# Mutating a nanobody against a copper(I)-binding protein

The starting design was a 122-residue nanobody (VHH) set against a copper(I)-binding protein from Cocleimonas, possibly a single domain of it. All structures and binding changes were computed, not measured.

Target: MNKNTRMIDAIKRLFWLFVFVSCTVNVMADNSSTISTQQLRVILPPPVATSAAAYGVIENTGNVQDTLINISSDAGMIMLHKSEIIDGMAKMNHVEDYVFEPGAQLILKPMSYHLMFMNINHDVIKQDGEVLVTLEFEKAGKLKINVPVSAE

Starting nanobody: QVQLVESGGGSVQPGESLRLSCQASGRVSSIDMYAWYRQAPGKQRELVARIGKRGRTNYGDSAWGRFTISRDNTRNTVYLQMTSLNVEDTAVYYCNGMVFDGSDFFGYSQYWGRGTQVTVSS

Folding the sequences together gives this model.
Amino acid sequence: MNKNTRMIDAIKRLFWLFVFVSCTVNVMADNSSTISTQQLRVILPPPVATSAAAYGVIENTGNVQDTLINISSDAGMIMLHKSEIIDGMAKMNHVEDYVFEPGAQLILKPMSYHLMFMNINHDVIKQDGEVLVTLEFEKAGKLKINVPVSAE
Amino acid sequence: QVQLVESGGGSVQPGESLRLSCQASGRVSSIDMYAWYRQAPGKQRELVARIGKRGRTNYGDSAWGRFTISRDNTRNTVYLQMTSLNVEDTAVYYCNGMVFDGSDFFGYSQYWGRGTQVTVSS
Repeated sequence: MNKNTRMIDAIKRLFWLFVFVSCTVNVMADNSSTISTQQLRVILPPPVATSAAAYGVIENTGNVQDTLINISSDAGMIMLHKSEIIDGMAKMNHVEDYVFEPGAQLILKPMSYHLMFMNINHDVIKQDGEVLVTLEFEKAGKLKINVPVSAE
Repeated sequence: QVQLVESGGGSVQPGESLRLSCQASGRVSSIDMYAWYRQAPGKQRELVARIGKRGRTNYGDSAWGRFTISRDNTRNTVYLQMTSLNVEDTAVYYCNGMVFDGSDFFGYSQYWGRGTQVTVSS
């Protein structure tokens, strides 16, 4: 009699633990992309500049692939570019779509990938200012980010 | 040097269609991106559409769903097909060409056409 009661209680406790773990796993499982950014900043350009650069990290922290399909800003026309050194000369190419696999990072840094602002508005890109950047993803949609202007 | 010449502007009634053309000449192989901008009286110039070297397009809010940008690299021509025109589309439309280089602060050159007038009125 006590053996059967103990076995039933153990099965009930194991069942509740399994249900709780399964529910927790299912609640935490997300079949969408989740985009995060880290240390985004626009480098303060000289007053005569017509372009500026932003650096930082963009990451897909979700479990579904997503694609960066558009970028906009109140500070000017903005695009994703990649710079490379070819034959001792810097070359710059527009990156039209950028695919983020689950867990992928896009590192924006000098002489590599960066956000390039063109036709810049020096009333927005100024010391101690912030720039509104909208990243548009195919699945995550539009993400609006206030990006500080930095000297470095 | 690059020269851009727009054509195809004119007067139309609301709801009608119009196709703008922009002919590029000179060092056209260096152009990385074409765009159409417009400027209505008393307003700032705004992006209508742009198209990259591999055909990726982006549209301004005012053009979305009604306008189509395209390019013909064999004729060095960029087009703006405009449909469902309304009075708010009345503007001078400018062709723009961009050449990218490797500088962070002077990383591009722009070339502009003289513009073509589009007037939408009943």

Numbering is sequential along each chain and follows no antibody scheme. The binder's CDR3 loop lay across the target's Met77, Met79, Met116 and Met118 and hydrogen-bonded to nearby Thr50, Ser51 and Asn119. CDR1 added Met33 to the packing, while CDR2 reached the target's Ile69, Asn70 and the acidic pair Glu96 and Asp97.

## Step 1: Asp104Pro/Gly107Ser/Gln110Pro

In the binder, Asp104 and Gly107 made backbone hydrogen bonds to target Ser51. Asp104 also contacted target Ala53 and Tyr55, and Gln110 bonded to target Asn119. The triple mutation was expected to weaken binding greatly and was dropped.

No reliable pose emerged. Two prolines may have distorted CDR3, but no single mutation could be blamed.

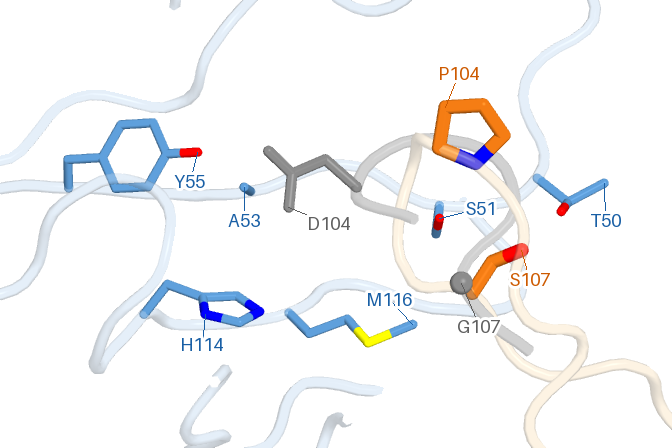
Asp104Pro and Gly107Ser laid onto the earlier pose near target Ser51, Ala53 and Tyr55, with old side chains gray, new ones orange and target residues blue. Only one of the repeated predictions is pictured each time, with dashes for its possible hydrogen bonds; the text goes by what most predictions agree on, which may be fewer bonds.

## Step 2: Gly52Arg/Asp104Tyr

Binder Gly52 grazed target Glu96, and Asp104 sat against target Ser51, Ala53 and Tyr55. Enlarging both weakened predicted binding, so the starting design stayed.

The variant could not be placed with confidence. Crowding at either site was a possible cause.

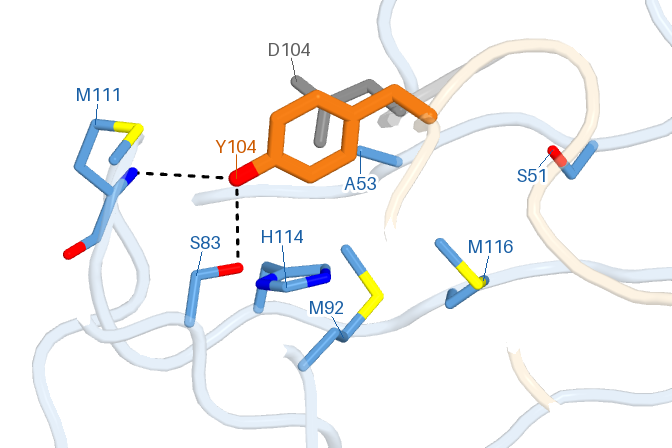
Asp104Tyr near target Ser51, Ala53 and His114.

## Step 3: Phe100Tyr

Binder Phe100 nestled among target Met79, His81, His94 and Met118. With tyrosine there, predicted affinity declined steeply from the running best, and the mutation was discarded.

The resulting pose was uncertain. Since only a hydroxyl had been added, the site probably lacked either room or a hydrogen-bond partner for it.

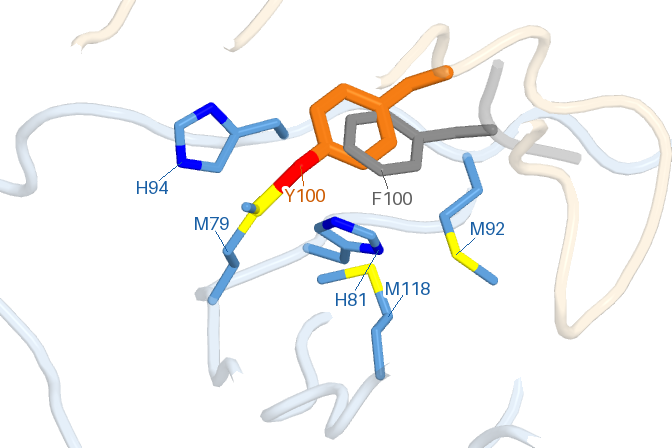
Phe100Tyr among target Met79, His81, His94 and Met118.

## Step 4: Tyr108Leu

Binder Tyr108 hydrogen-bonded to target Thr50 and Asn119 and lay against Ser51, Met116 and Met118. The computed effect of leucine on binding was unfavorable, so tyrosine stayed.

No dependable complex was obtained. Leucine is hydrophobic but has neither the ring nor the hydroxyl, and this site likely used both.

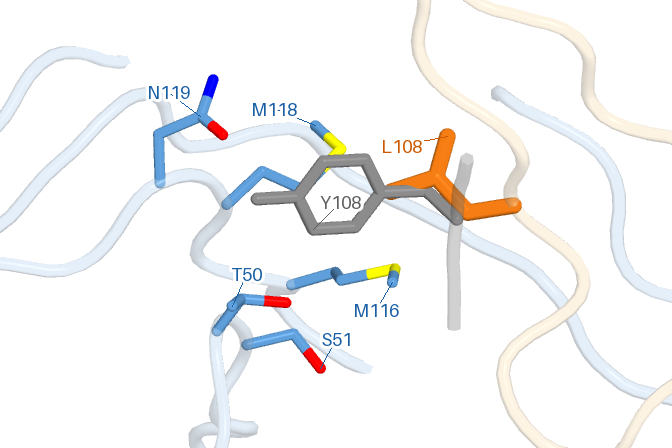
Tyr108Leu beside target Thr50, Met116, Met118 and Asn119.

## Step 5: Met33Asp

Binder Met33 rested on target Met79 and His94. Aspartate was predicted to make the nanobody a weaker binder than the running best and was not kept.

Its contacts could not be trusted. Burying a carboxylate beside methionine strips away its water with little compensation, a plausible reason for the loss.

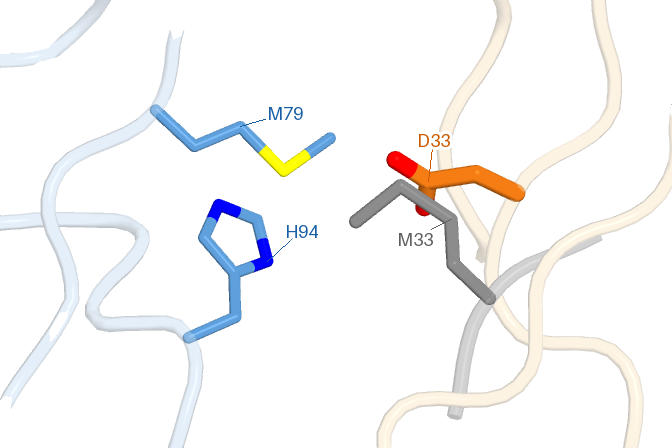
Met33Asp beside target Met79 and His94.

## Step 6: Met33Arg/Phe100Ile

Binder Met33 and Phe100 shared target Met79 and His94, with Phe100 also reaching target His81 and Met118. Replacing both was expected to weaken binding sharply, and the pair was rejected.

The binder found no convincing placement. A charge on the methionine surface, the missing aromatic ring, or both could have been responsible.

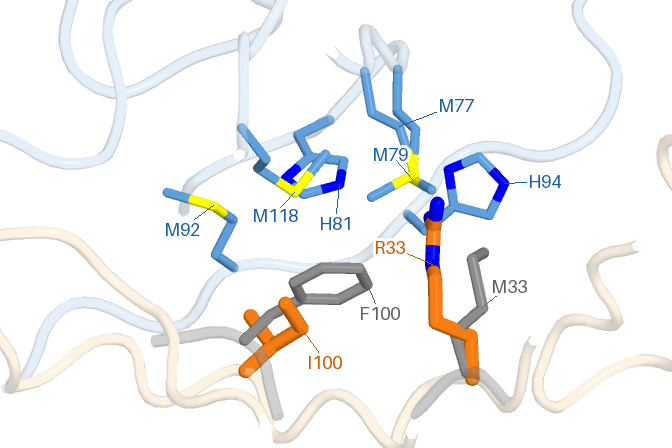
Met33Arg and Phe100Ile laid onto the earlier pose, with target Met77, Met79, His81 and His94.

## Step 7: Asp104Ala

This time binder Asp104, which contacted target Ser51, Ala53 and Tyr55, was changed alone. Alanine left modelled binding about as it was and was not adopted.

Ala104 held no persistent contact. The aspartate's interactions therefore seemed dispensable: a hydrogen bond gains little if water serves equally well.

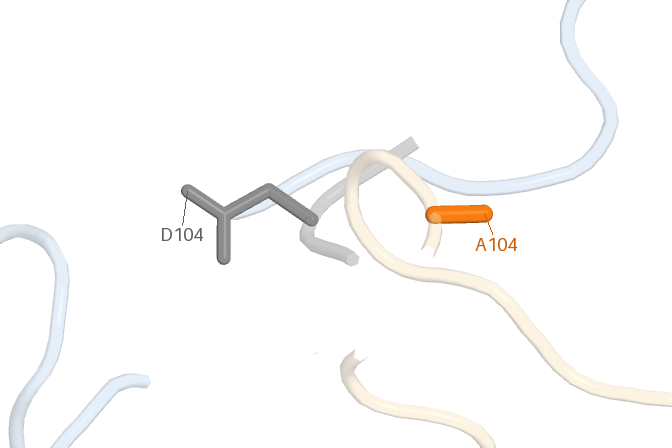
Asp104Ala with the old binder laid onto the new pose and no target residue close enough to draw.

## Step 8: Gly52Thr

Binder Gly52, lacking a side chain, only brushed target Glu96. With threonine, predicted affinity improved greatly, and this variant became the running best.

Thr52 pressed against target Glu96 and hydrogen-bonded to it. The pose shifted: binder Met33 and Tyr37 gained packing with target Met77, Tyr37 bonded to target Asn119, and binder Asp104 lost its contacts. The benefit probably reflected both the new bond and this reseating.

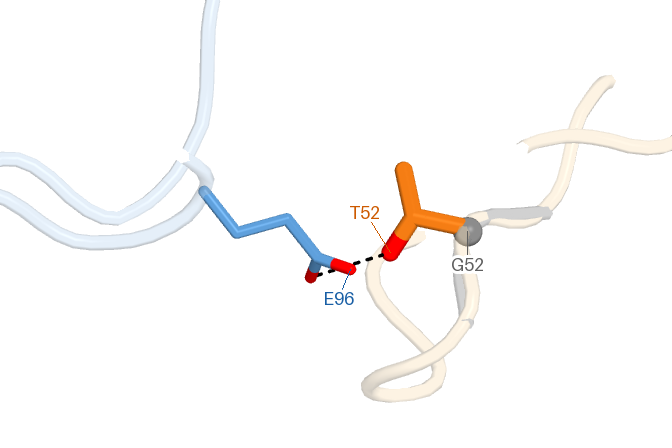
Gly52Thr beside target Glu96, with the old binder laid onto the new pose.

## Step 9: Met33Leu/Phe106Asp

Binder Met33 now lay on target Met77 and Met79, while Phe106 hardly reached target Met116. The predicted effect of the pair on binding was favorable, and both mutations were carried forward.

Leu33 packed against target Met77, and Asp106 hydrogen-bonded to target Thr50 and Ser51, although binder Gly102 lost a backbone bond to target Met92. Trading an underused ring for a hydrogen-bond acceptor plausibly helped, but neither mutation was tested alone.

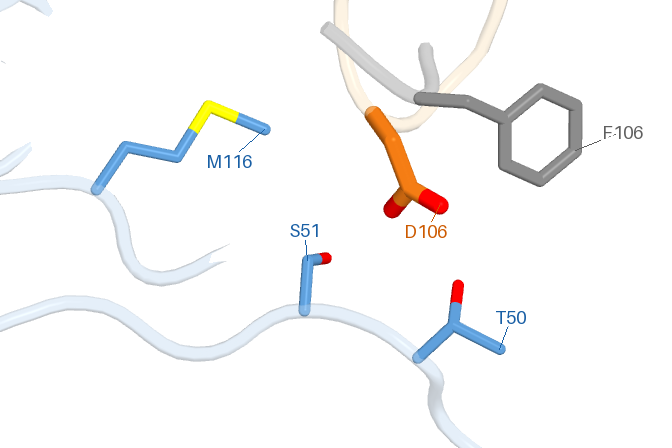
Phe106Asp with target Thr50, Ser51 and Met116.

## Step 10: Phe105Pro

Binder Phe105 had no lasting target contact at this stage. Proline was predicted to leave the nanobody about as potent a binder as the running best, which was retained.

Pro105 was equally unengaged, so there was probably little to lose.

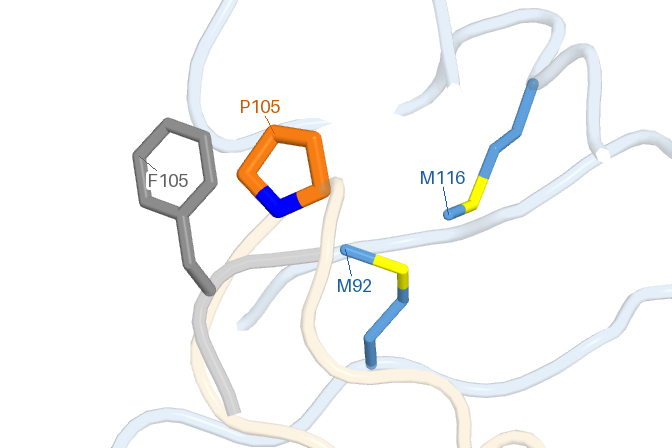
Phe105Pro near target Met92 and Met116, with the old binder laid onto the new pose.

## Step 11: Arg54His/Arg56Ile

Both binder arginines formed salt bridges with target Asp97; Arg54 also contacted target Glu96, and Arg56 target Ile69. Their replacement was expected to weaken binding severely and was set aside.

His54 and Ile56 merely leaned on target Glu96. Binder Thr57 and Asn58 lost contacts along the target strand from Asn70 to Ser72, while binder Leu47 and Arg50 gained some around target Met77 to Met79. Removing both positive charges opposite an acidic patch was the likely cost.

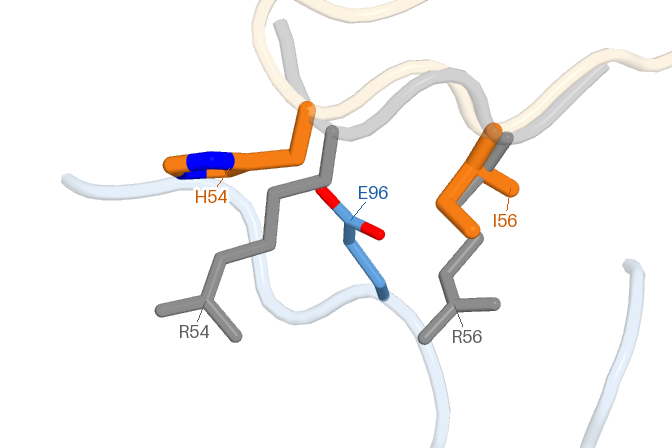
Arg54His and Arg56Ile near target Glu96, with the old binder laid onto the new pose.

## Step 12: Ser103Gly

Binder Ser103 made no stable contact with the target. Glycine left computed binding essentially unchanged, and serine stayed.

Gly103 made none either, suggesting that this side chain contributed little.

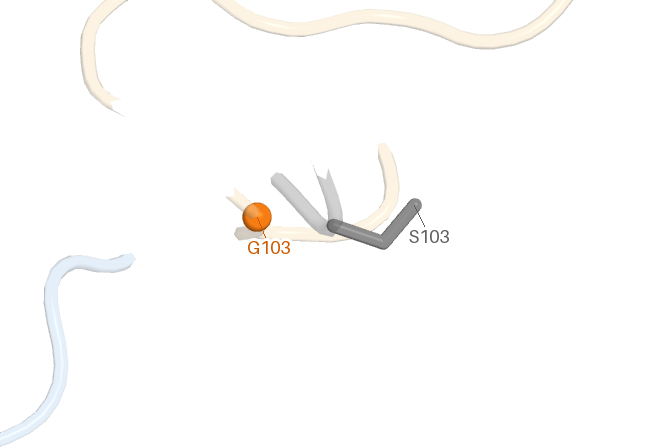
Ser103Gly, with no target residue near enough to draw.

## Step 13: Arg50Lys

Binder Arg50 hydrogen-bonded to target Asn70 and the Ile71 backbone and lay against Met77. With lysine, predicted affinity showed no real departure from the running best, which stood.

Lys50 kept the contacts with target Ile71 and Met77. Binder Gln44 gained a bond to target Asp123, while Asn58 lost one to target Ile71. One long cationic side chain apparently substituted for another.

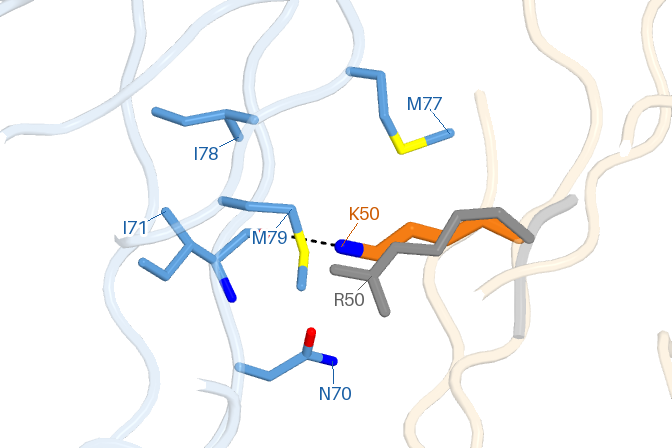
Arg50Lys with target Asn70, Ile71 and Met77.

## Step 14: Met98Pro/Gly102Ala/Gln110Asn

In the binder, Met98 covered target Met77 and Met118, Gly102 skimmed target Ala90 and Met92, and Gln110 bonded to target Asn119. The modelled effect on binding was favorable, and all three mutations joined the running best.

Pro98 and Asn110 kept their predecessors' partners, and Ala102 packed against target Ala90 and Lys91. Binder Ala35 gained contact with target Met77, as did binder Tyr37 and Asn96 with target Asn119. Shorter side chains at 98 and 110 and a stiffer loop may have allowed a closer fit, though the credit belonged to the set.

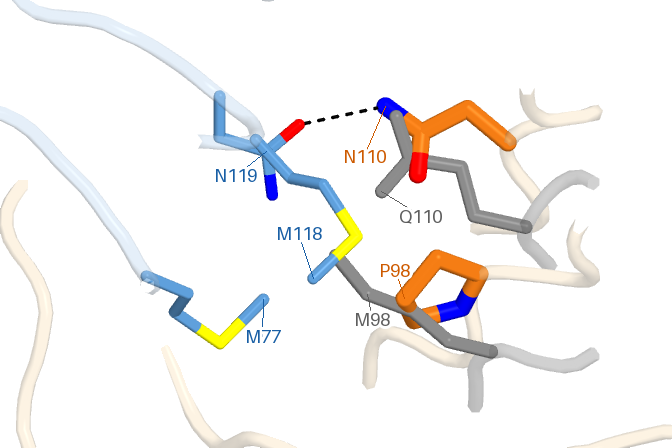
Met98Pro and Gln110Asn with target Met77, Met118 and Asn119.

## Step 15: Arg50Thr

Binder Arg50 still bonded to target Asn70 and Ile71 and touched Met77. The threonine variant was predicted to bind about as well as the running best and was not taken up.

Thr50 kept only the packing against target Met77, and binder Ala102 lost target Ala90. Neither the arginine's charge nor its hydrogen bonds appeared essential.

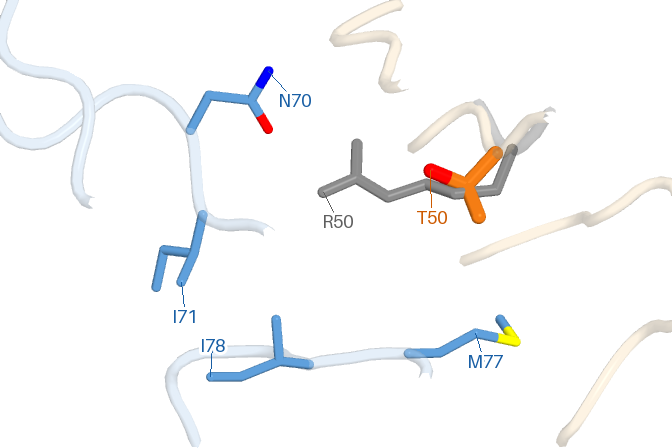
Arg50Thr with target Asn70, Ile71 and Met77.

## Step 16: Asp32Ser/Arg56Tyr/Asn110Val

Binder Asp32 grazed target His94, Arg56 held target Ile69 and Asp97, and Asn110 bonded to target Asn119. The combination was expected to weaken binding greatly and was dropped.

Ser32 packed against target His94, and Tyr56 against target Ile69 and Asn70, without a salt bridge. Val110 scarcely reached target Asn119, and binder Ala35 and Asp106 lost contacts. The added packing probably could not replace the polar interactions.

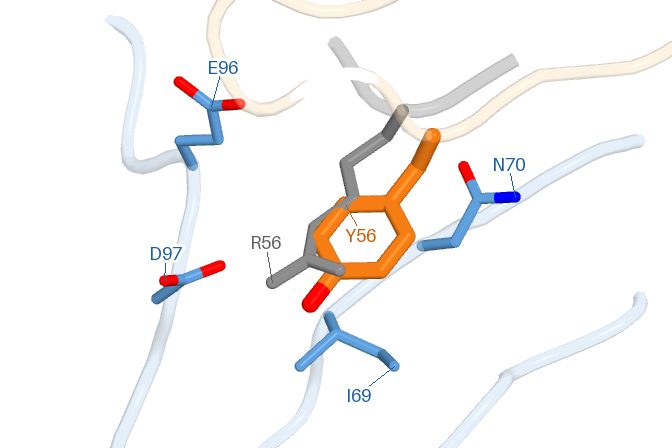
Arg56Tyr with target Ile69, Asn70, Glu96 and Asp97.

## Step 17: Asp32His/Arg50Asn/Tyr108Met

Binder Asp32 lay at the edge of target His94, and Arg50 engaged target Asn70, Ile71 and Met77. Tyr108 linked target Thr50 and Asn119 across Met116 and Met118. The three mutations weakened predicted binding, and none was kept.

His32 settled on target His94, but Asn50 nearly lost target Met77. Met108 packed among target Met92, Met116 and Met118 without hydrogen bonds, and binder Ala102 and Phe105 lost packing. The missing tyrosine bonds were a reasonable suspect, as in step 4, though the other mutations could have contributed.

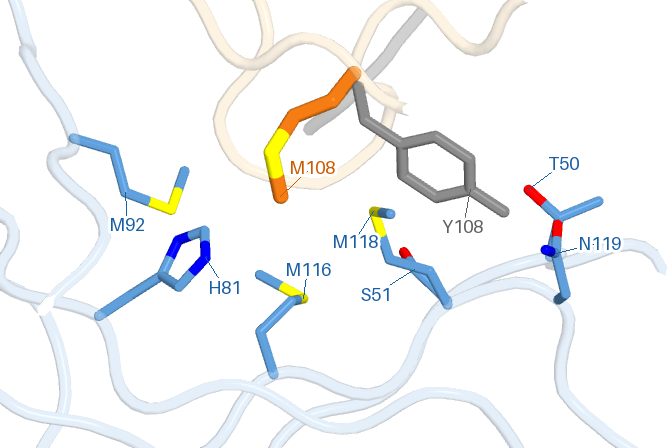
Tyr108Met with target Thr50, Met92, Met116, Met118 and Asn119.

## Step 18: Lys53Tyr/Tyr108Leu

Binder Lys53 had only glancing contact with target Glu96, while Tyr108 still spanned target Thr50, Ser51, Met116, Met118 and Asn119. Predicted affinity fell far below that of the running best, and the pair was rejected.

The Tyr53 backbone bonded to target Glu96, but Leu108 retained only target Met118. Binder Phe100, Ala102 and Phe105 lost some packing, although Trp112 reached target Asn119. Leucine had already been unfavorable alone, so it likely explained part of the decline.

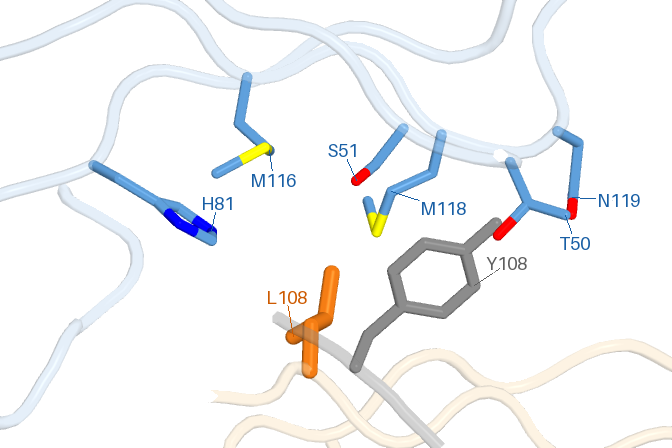
Tyr108Leu with target Thr50, Ser51, Met118 and Asn119.

## The final design: Met33Leu/Gly52Thr/Met98Pro/Gly102Ala/Phe106Asp/Gln110Asn

The overall best was the step 14 design, which included the mutations from steps 8 and 9. Its interface was modelled with confidence, and its predicted binding was far better than at the start.

Final nanobody: QVQLVESGGGSVQPGESLRLSCQASGRVSSIDLYAWYRQAPGKQRELVARITKRGRTNYGDSAWGRFTISRDNTRNTVYLQMTSLNVEDTAVYYCNGPVFDASDFDGYSNYWGRGTQVTVSS

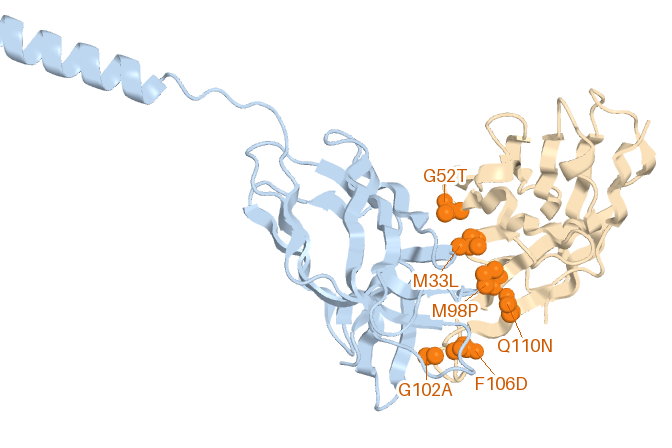
The whole final complex, with the target pale blue, the binder pale orange and side chains that differ from the start as orange spheres.

## What this target wants from a binder

The predictions favored nonpolar cover for the target's methionine-rich face, supplied by binder Leu33, Pro98 and Phe100. Around that center they favored specific polar partners. Binder Tyr108 combined ring packing with bonds to target Thr50 and Asn119, Thr52 bonded to target Glu96, and Arg54 and Arg56 paired with target Asp97. Binder Asp106, facing target Thr50 and Ser51, and Asn110, facing target Asn119, fitted the same pattern, although they, like Leu33, Pro98 and Ala102, were assessed only in combinations.

Binder positions 50, 103, 104 and 105 tolerated the single mutations tried, without gain. The predictions argued against a charge at binder position 33, a hydroxyl on Phe100, an aliphatic replacement for Tyr108, and combinations that removed the CDR2 salt bridges or put prolines at 104 and 110.